The target was an ImmA/IrrE family metallo-endopeptidase from Eubacteriales.

Target sequence: MSLCEVVEKDSVIAELVDLGKRKDLEIIIKPFKSRARGLMVGKTIAIRKGLSIEEMRYTLAHEMAHAYLHSDKGNTIFSEKHSEYEEQADRAAMMLLDLLEKKKALN

Starting nanobody, numbered sequentially along the chain: EVQLVESGGGVVQPGGSLRLSCAASGSIPSLYAMAWYRQAPGKQRELVALISASGNTYSADSVKGRFTISRVNAKDTVYLQMNSLRPEDTALYYCYMFFIDSGRLLDYWGQGTLVTVSS

Computed backbone of the complex, before any changes:
Amino acid sequence: MSLCEVVEKDSVIAELVDLGKRKDLEIIIKPFKSRARGLMVGKTIAIRKGLSIEEMRYTLAHEMAHAYLHSDKGNTIFSEKHSEYEEQADRAAMMLLDLLEKKKALN
Amino acid sequence: EVQLVESGGGVVQPGGSLRLSCAASGSIPSLYAMAWYRQAPGKQRELVALISASGNTYSADSVKGRFTISRVNAKDTVYLQMNSLRPEDTALYYCYMFFIDSGRLLDYWGQGTLVTVSS
Repeated sequence: MSLCEVVEKDSVIAELVDLGKRKDLEIIIKPFKSRARGLMVGKTIAIRKGLSIEEMRYTLAHEMAHAYLHSDKGNTIFSEKHSEYEEQADRAAMMLLDLLEKKKALN
Repeated sequence: EVQLVESGGGVVQPGGSLRLSCAASGSIPSLYAMAWYRQAPGKQRELVALISASGNTYSADSVKGRFTISRVNAKDTVYLQMNSLRPEDTALYYCYMFFIDSGRLLDYWGQGTLVTVSS
């Protein structure tokens, strides 16, 4: 399923894509040789082909947490050890998904 | 713009309790998430507890069962109830807010409130 098709099918993913566009990020879907579900290189977020909608929501939210939480706010939660950085991104992703789902329910 | 002001820090003996408060003011959205982080001297800032926009909560394993996050929506205030305090809980505690406004993801940090656990 292409990114355009997923965006049309799922409003939470559509919002995540819009957030990425506002941060000047490119989002692509591609096959991965590793077990990773997503990664960010420069301004590109790559998402593993074949993910379920729920897996894609989480993966996008996780990468968005990385992109946004490096903003110049006087500190960064991602400045140190990889495992601590990934755990913090996981929690921020959960918070972001909750925001998007609750926003959808109110509209 | 949002401002976050923490309060309730202080010096307490091991086994004691404190309640931290974080008051949000300014242009506060109707939907937001909040969290408490802490940073001990020489250590990285770490997540302590969070509360989602829907009210779901999480506490880090190191404080699970001892610390509880809660929110009073009418006041835009988040609390961290800290029980059974230990010397390793000594840190600067920061309030953090996270939300979406006009298609942008925004976050804000408080200045921190110091908690010292010592005899």

All structures and binding effects described here were predicted by computation, and none was measured in an experiment.

## Mutant 1

S52V, S54F and R104K together were predicted to be strongly damaging relative to the starting nanobody, the first reference. CDR2 residues Ser52 and Ser54 had hydrogen-bonded to the target's Asp98, while CDR3's Arg104 only grazed the target. The mutant could not be placed reliably, perhaps because neither new CDR2 side chain offered the carboxylate a hydroxyl.

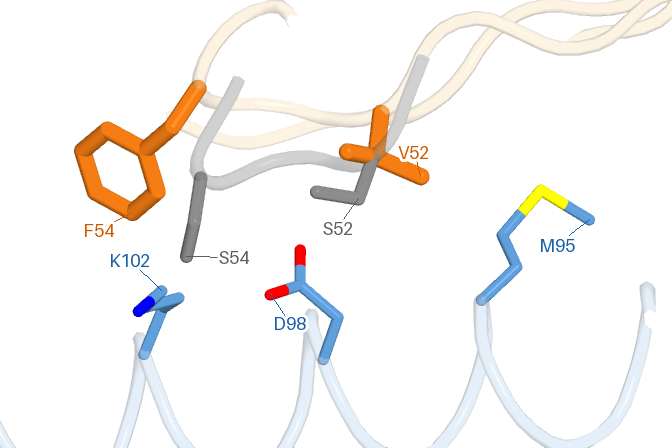
S54F and S52V near target Met95, Asp98 and Lys102, with old side chains gray, new ones orange and target residues blue. Dashes in these pictures mark polar contacts in a single prediction; a bond that most other predictions lack is treated as absent in the text.

## Mutant 2

With L31I and Y32F in CDR1, predicted binding was greatly reduced. Leu31 had rested against the target's Lys102, Lys103 and Leu106, and Tyr32 had brushed its Leu99. No dependable complex emerged, and the old contacts did not explain so large a response to conservative substitutions.

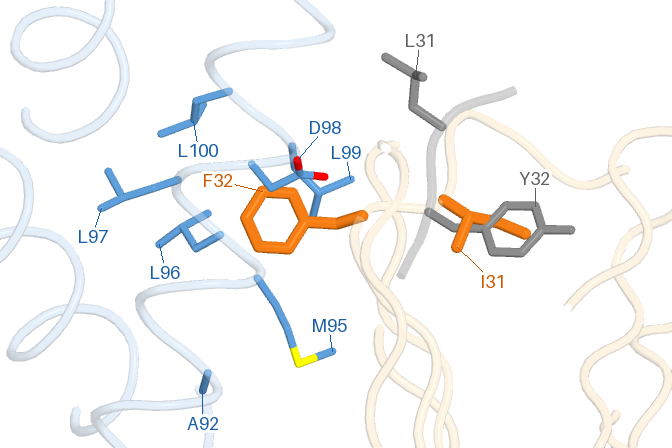
Y32F and L31I, superimposed on the reference pose, near target Met95, Asp98 and Leu99.

## Mutant 3

L31V with Y58G was predicted to destabilize the complex. Valine shortened the binder's reach toward target Lys102, Lys103 and Leu106, while glycine removed a CDR2 ring that had packed against and hydrogen-bonded to target Arg91. Either loss could have mattered, and the mutant's position remained uncertain.

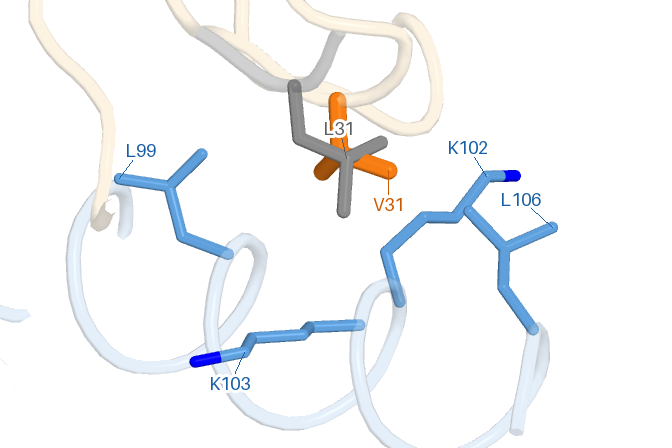
L31V beside target Leu99, Lys102, Lys103 and Leu106.

## Mutant 4

The pair L50F and I100Y was predicted to be deleterious. CDR2's Leu50 had lain against target Arg91 and Met95, and CDR3's Ile100 against target Leu19, Leu96 and Leu100. Aromatic rings may have fitted these sites poorly, although no trustworthy pose was available to show it.

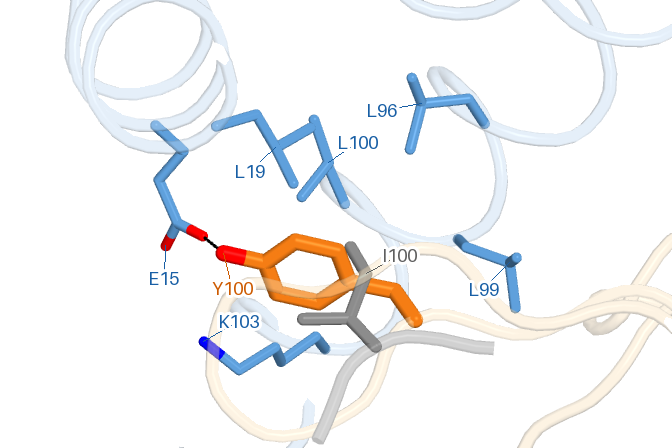
I100Y among target Leu19, Leu96, Leu99 and Leu100.

## Mutant 5

Predicted binding was sharply reduced by S54Y and G103E, and the binding mode was unresolved. The binder's Ser54 had bonded to target Asp98 through both backbone and side chain, a short-range arrangement that tyrosine's distant hydroxyl probably could not reproduce. Glutamate also added charge and restricted the CDR3 backbone where Gly103 had skimmed target Leu19 and Arg22.

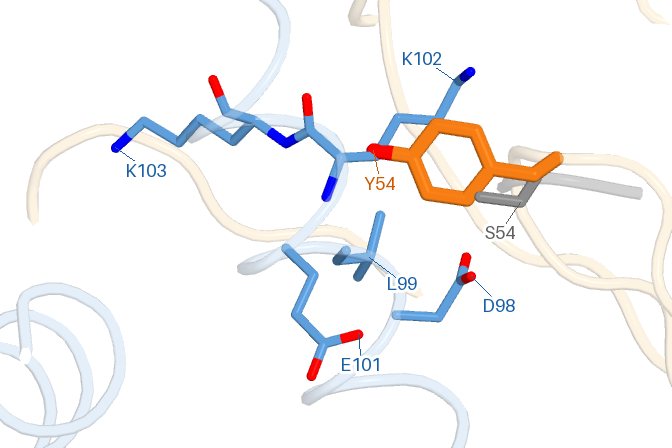
S54Y, overlaid on the reference pose, near target Asp98 and Lys102.

## Mutant 6

S52T and Y58W were predicted to be highly advantageous. Both binder positions exchanged a hydrogen bond for broader packing. Thr52 no longer bonded to target Asp98 but lay against it, Met94 and Met95. Trp58 lost the bond to target Arg91 but covered both that residue and Glu87. The added methyl and larger ring plausibly buried more helix surface, though their contributions were not separated.

In the framework, Gln44 gained contact with target Lys81, and Glu46 met target Glu84 despite their like charges. This mutant became the reference.

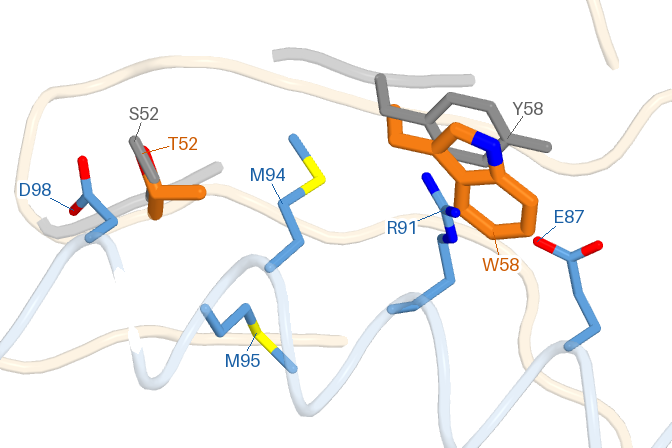
S52T and Y58W against target Glu87, Arg91, Met94, Met95 and Asp98.

## Mutant 7

Combining L50I and F98Y was predicted to destabilize the complex severely, and the nanobody adopted a different pose. CDR3's Phe98 had packed against target Met95, Leu96 and Leu99, whereas Tyr98 left both leucines and hydrogen-bonded to the backbone of target Arg91. The binder's Ile50 traded target Met95 for Asp90. The new bond apparently did not repay the lost hydrophobic contacts.

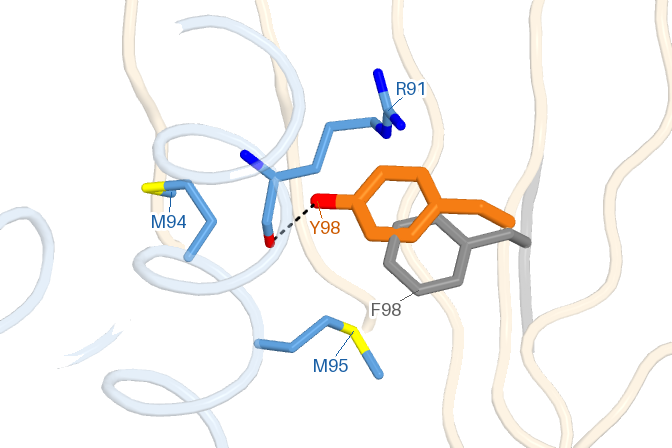
F98Y near target Arg91, Met94 and Met95, with the reference binder laid onto the new pose.

## Mutant 8

Y96K and L105A, both in CDR3, were predicted to be very damaging and gave no credible docking. Alanine removed most of a side chain that had contacted target Tyr68 and Leu96. Lysine brought a charge near target Leu69, which the binder's Tyr96 had lightly touched. Both plausibly suited this hydrophobic patch poorly.

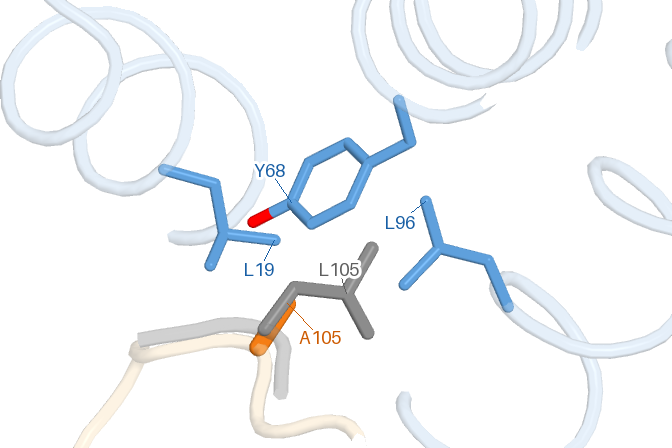
L105A near target Leu19, Tyr68 and Leu96.

## Mutant 9

T52V with S102G left predicted binding much reduced. The binder's Val52 kept threonine's contacts with target Met94, Met95 and Asp98, and Gly102 grazed target Arg22 as serine had, so local contacts did not explain the result. Farther away, framework Arg45 lost a backbone hydrogen bond to target Gln88, and framework Glu46 left target Glu84.

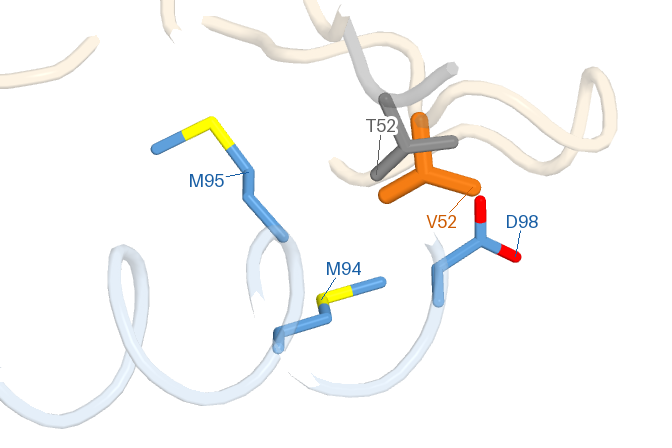
T52V against target Met94, Met95 and Asp98.

## Mutant 10

The triple substitution L50Q, Y96K and D107W was predicted to be strongly deleterious. Glutamine made the binder's contact with target Arg91, Met94 and Met95 more polar, which may have cost hydrophobic packing. CDR3's Tyr96 and Asp107 had been at the fringe of target Leu69. Without a reliable pose, the cause remained open.

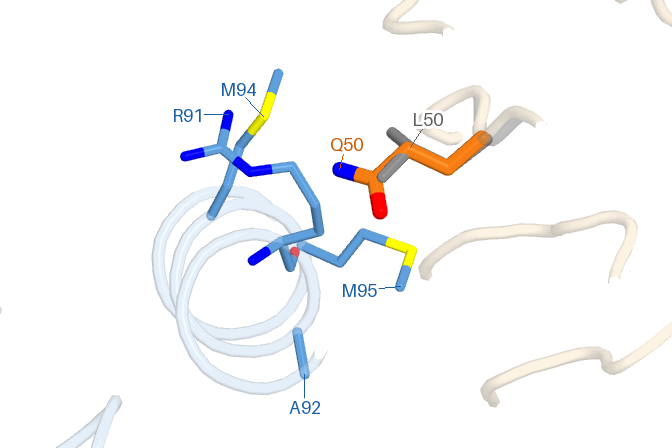
L50Q, superimposed on the reference pose, near target Arg91, Met94 and Met95.

## Mutant 11

S102R and L105Y were predicted to destabilize the complex markedly. The binder's Tyr105 retained target Tyr68 but lost target Leu96. Its Arg102, like the serine before it, made only glancing contact with target Arg22, but now carried the same charge, a possible source of repulsion. Framework contacts with target Lys81, Glu84 and Gln88 were also lost.

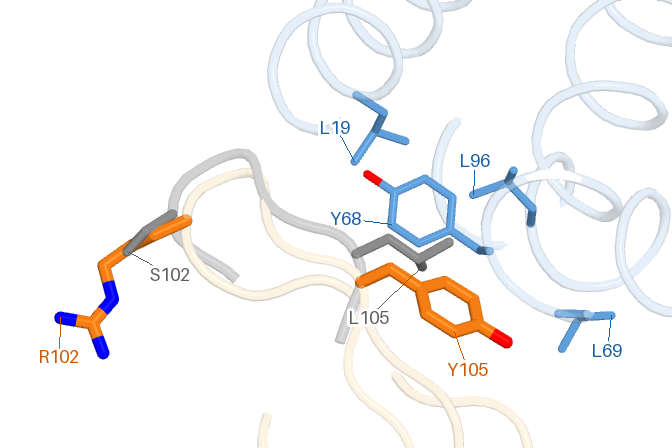
L105Y and S102R, with target Leu19, Tyr68, Leu69 and Leu96.

## Mutant 12

Under Y32F, S54K and Y96V, predicted binding was heavily reduced, with no settled pose. The two binder tyrosines had only brushed target Leu99 and Leu69. Lysine at binder position 54 complemented target Asp98 in charge, but may have been too long to replace serine's close hydrogen bonding.

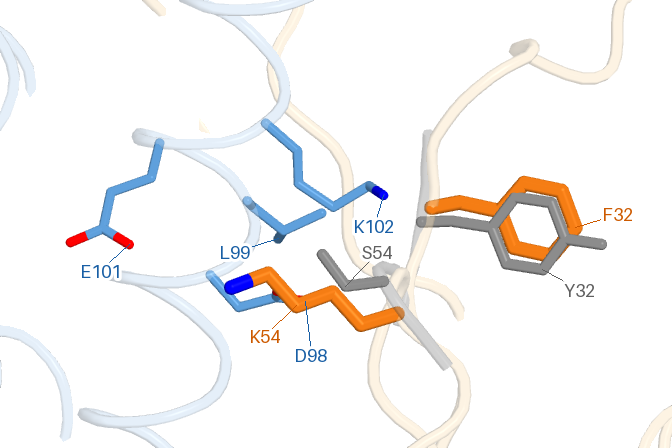
S54K and Y32F near target Asp98, Leu99 and Lys102.

## Mutant 13

L31D, L50Y and F98S were predicted to be severely damaging, and no convincing complex formed. Three nonpolar binder side chains gained polar groups at once: Leu31 had faced target Lys102, Lys103 and Leu106, Leu50 had faced Arg91 and both neighboring methionines, and Phe98 had faced Met95, Leu96 and Leu99. Any charge attraction between aspartate and the lysines seemed insufficient to compensate.

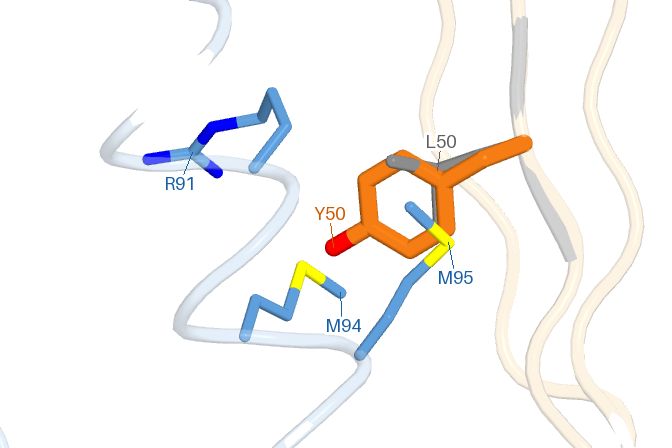
L50Y, overlaid on the reference pose, near target Arg91, Met94 and Met95.

## Mutant 14

L31Y plus I100Q was predicted to be highly deleterious. The binder's Tyr31 kept target Lys102 and Leu106 but lost Lys103. Where Ile100 had nestled against target Leu19, Leu96 and Leu100, glutamine made only faint contacts, suggesting that an amide was a poor partner for these leucines. Framework contacts with target Glu84 and Gln88 disappeared too.

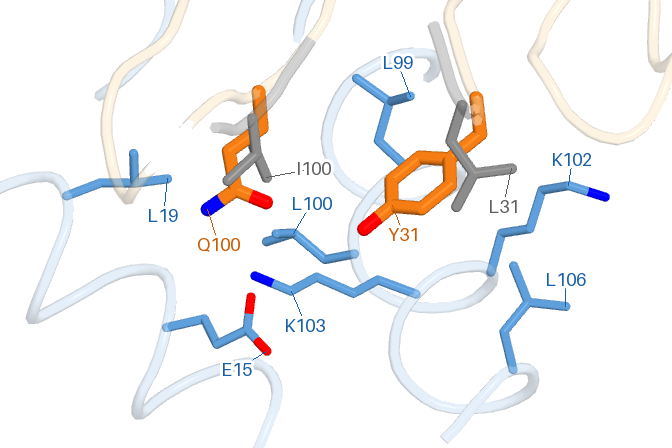
L31Y and I100Q near target Leu19, Leu100, Lys102, Lys103 and Leu106.

## Mutant 15

With F98L and S102D, predicted binding was improved. Serine had scarcely reached target Arg22, but the binder's Asp102 formed a salt bridge and a backbone hydrogen bond with it. Leu98 stayed hydrophobic, keeping target Met95 and exchanging Leu96 and Leu99 for Leu69. Some binder contacts with target Glu84 and Glu87 were lost. The charge pairing was a plausible, though not isolated, source of the gain, and this mutant became the reference.

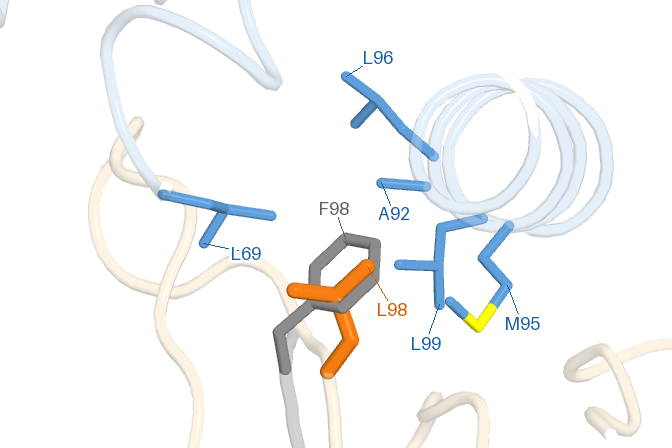
F98L among target Leu69, Met95, Leu96 and Leu99.

## Mutant 16

T57K, G103S and L105W were predicted to be beneficial and were carried into the reference. The binder's Ser103 made a backbone hydrogen bond to target Arg22, which glycine had merely skimmed. Trp105 kept target Tyr68 and Leu69 and exchanged Leu96 for Ala65, perhaps because its broad ring suited that helix face. CDR2's Lys57 remained marginal to target Met94, as threonine had been.

Contacts with target Glu84 and Glu87 returned, although the binder's Trp58 left target Met94 and its Leu98 left target Leu69 and Met95. No single substitution could be credited.

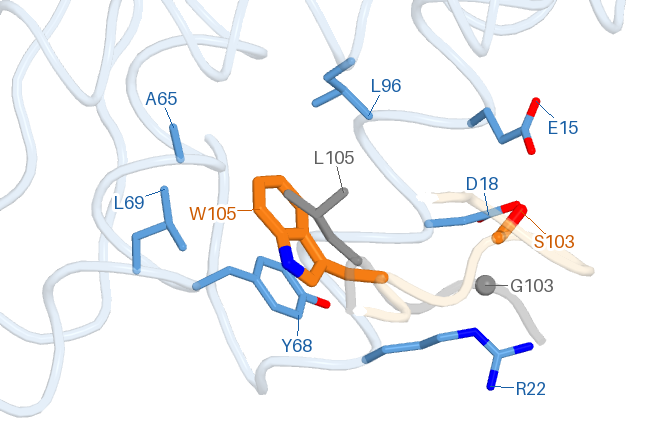
L105W and G103S near target Arg22, Ala65, Tyr68 and Leu69.

## Mutant 17

A33E and Y96F were predicted to destabilize the complex greatly, leaving its geometry uncertain. CDR1's small Ala33 had sat against target Met95, where glutamate probably brought unwelcome bulk and charge. Phenylalanine kept the ring that had contacted target Leu69, but the loss of Tyr96's hydroxyl could also have mattered.

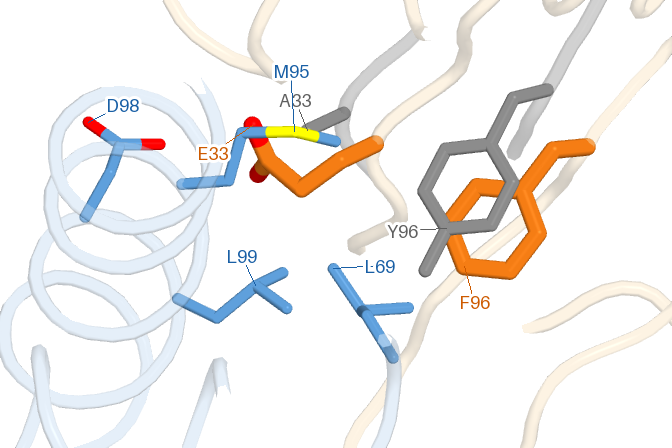
A33E and Y96F near target Leu69, Met95, Asp98 and Leu99.

## Mutant 18

Predicted binding was drastically reduced by S54D and L98K, with no reliable placement. Aspartate replaced the binder serine bonded to target Asp98, setting like charges together. Lysine put a charge where the binder's Leu98 had packed against target Leu99. Either mismatch could have been responsible.

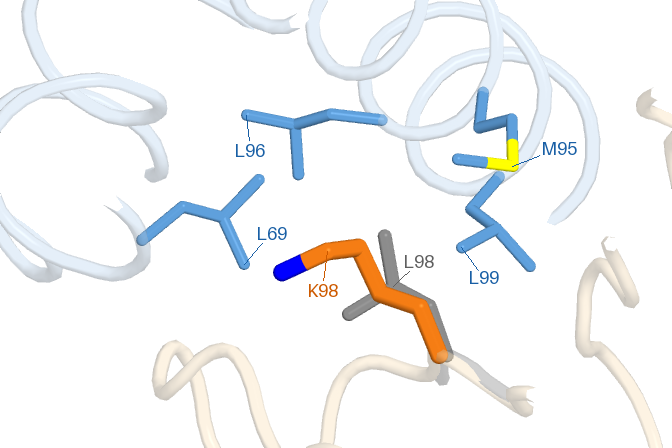
L98K, superimposed on the reference pose, near target Leu69, Met95, Leu96 and Leu99.

## What the predictions favored

The best design was mutant 16, carrying S52T, T57K, Y58W, F98L, S102D, G103S and L105W. Its interface was modelled with confidence, and its predicted binding was greatly improved over the start.

Final sequence: EVQLVESGGGVVQPGGSLRLSCAASGSIPSLYAMAWYRQAPGKQRELVALITASGNKWSADSVKGRFTISRVNAKDTVYLQMNSLRPEDTALYYCYMLFIDDSRWLDYWGQGTLVTVSS

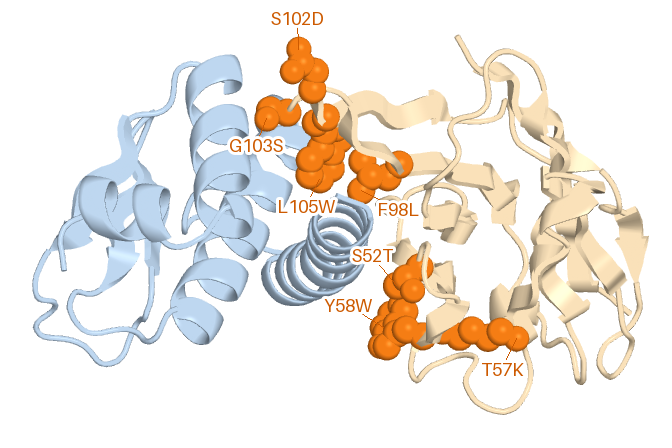
The final complex, with the target pale blue, the binder pale orange and side chains differing from the start as orange spheres.

The predictions favored a hydrophobic center on the target helix running from Glu87 to Leu106. On the binder, this meant small Ala33 and aliphatic Leu50 against the methionines, Leu98 and Ile100 against the leucines, and Leu31 at the helix's far end. Large rings suited the flanks, with Trp58 over target Glu87 and Arg91, and Trp105 and Tyr96 on the target's Ala65 to Leu69 patch.

Two charged target residues anchored the polar contacts. Asp98 was best met by small hydroxyl-bearing side chains, with Ser54 hydrogen-bonding and Thr52 packing. Arg22 was met by acidic Asp102 and the backbone of Ser103. The framework added backbone bonds to target Glu84 and Gln88.

Because substitutions always came in groups, the cautions applied to combinations. The predictions disfavored mutants that replaced binder Leu31, Leu50, Ser54, Tyr96 or Ile100, put polar or charged groups at positions 33 or 98, shrank positions 58 or 105, or placed a positive charge at position 102.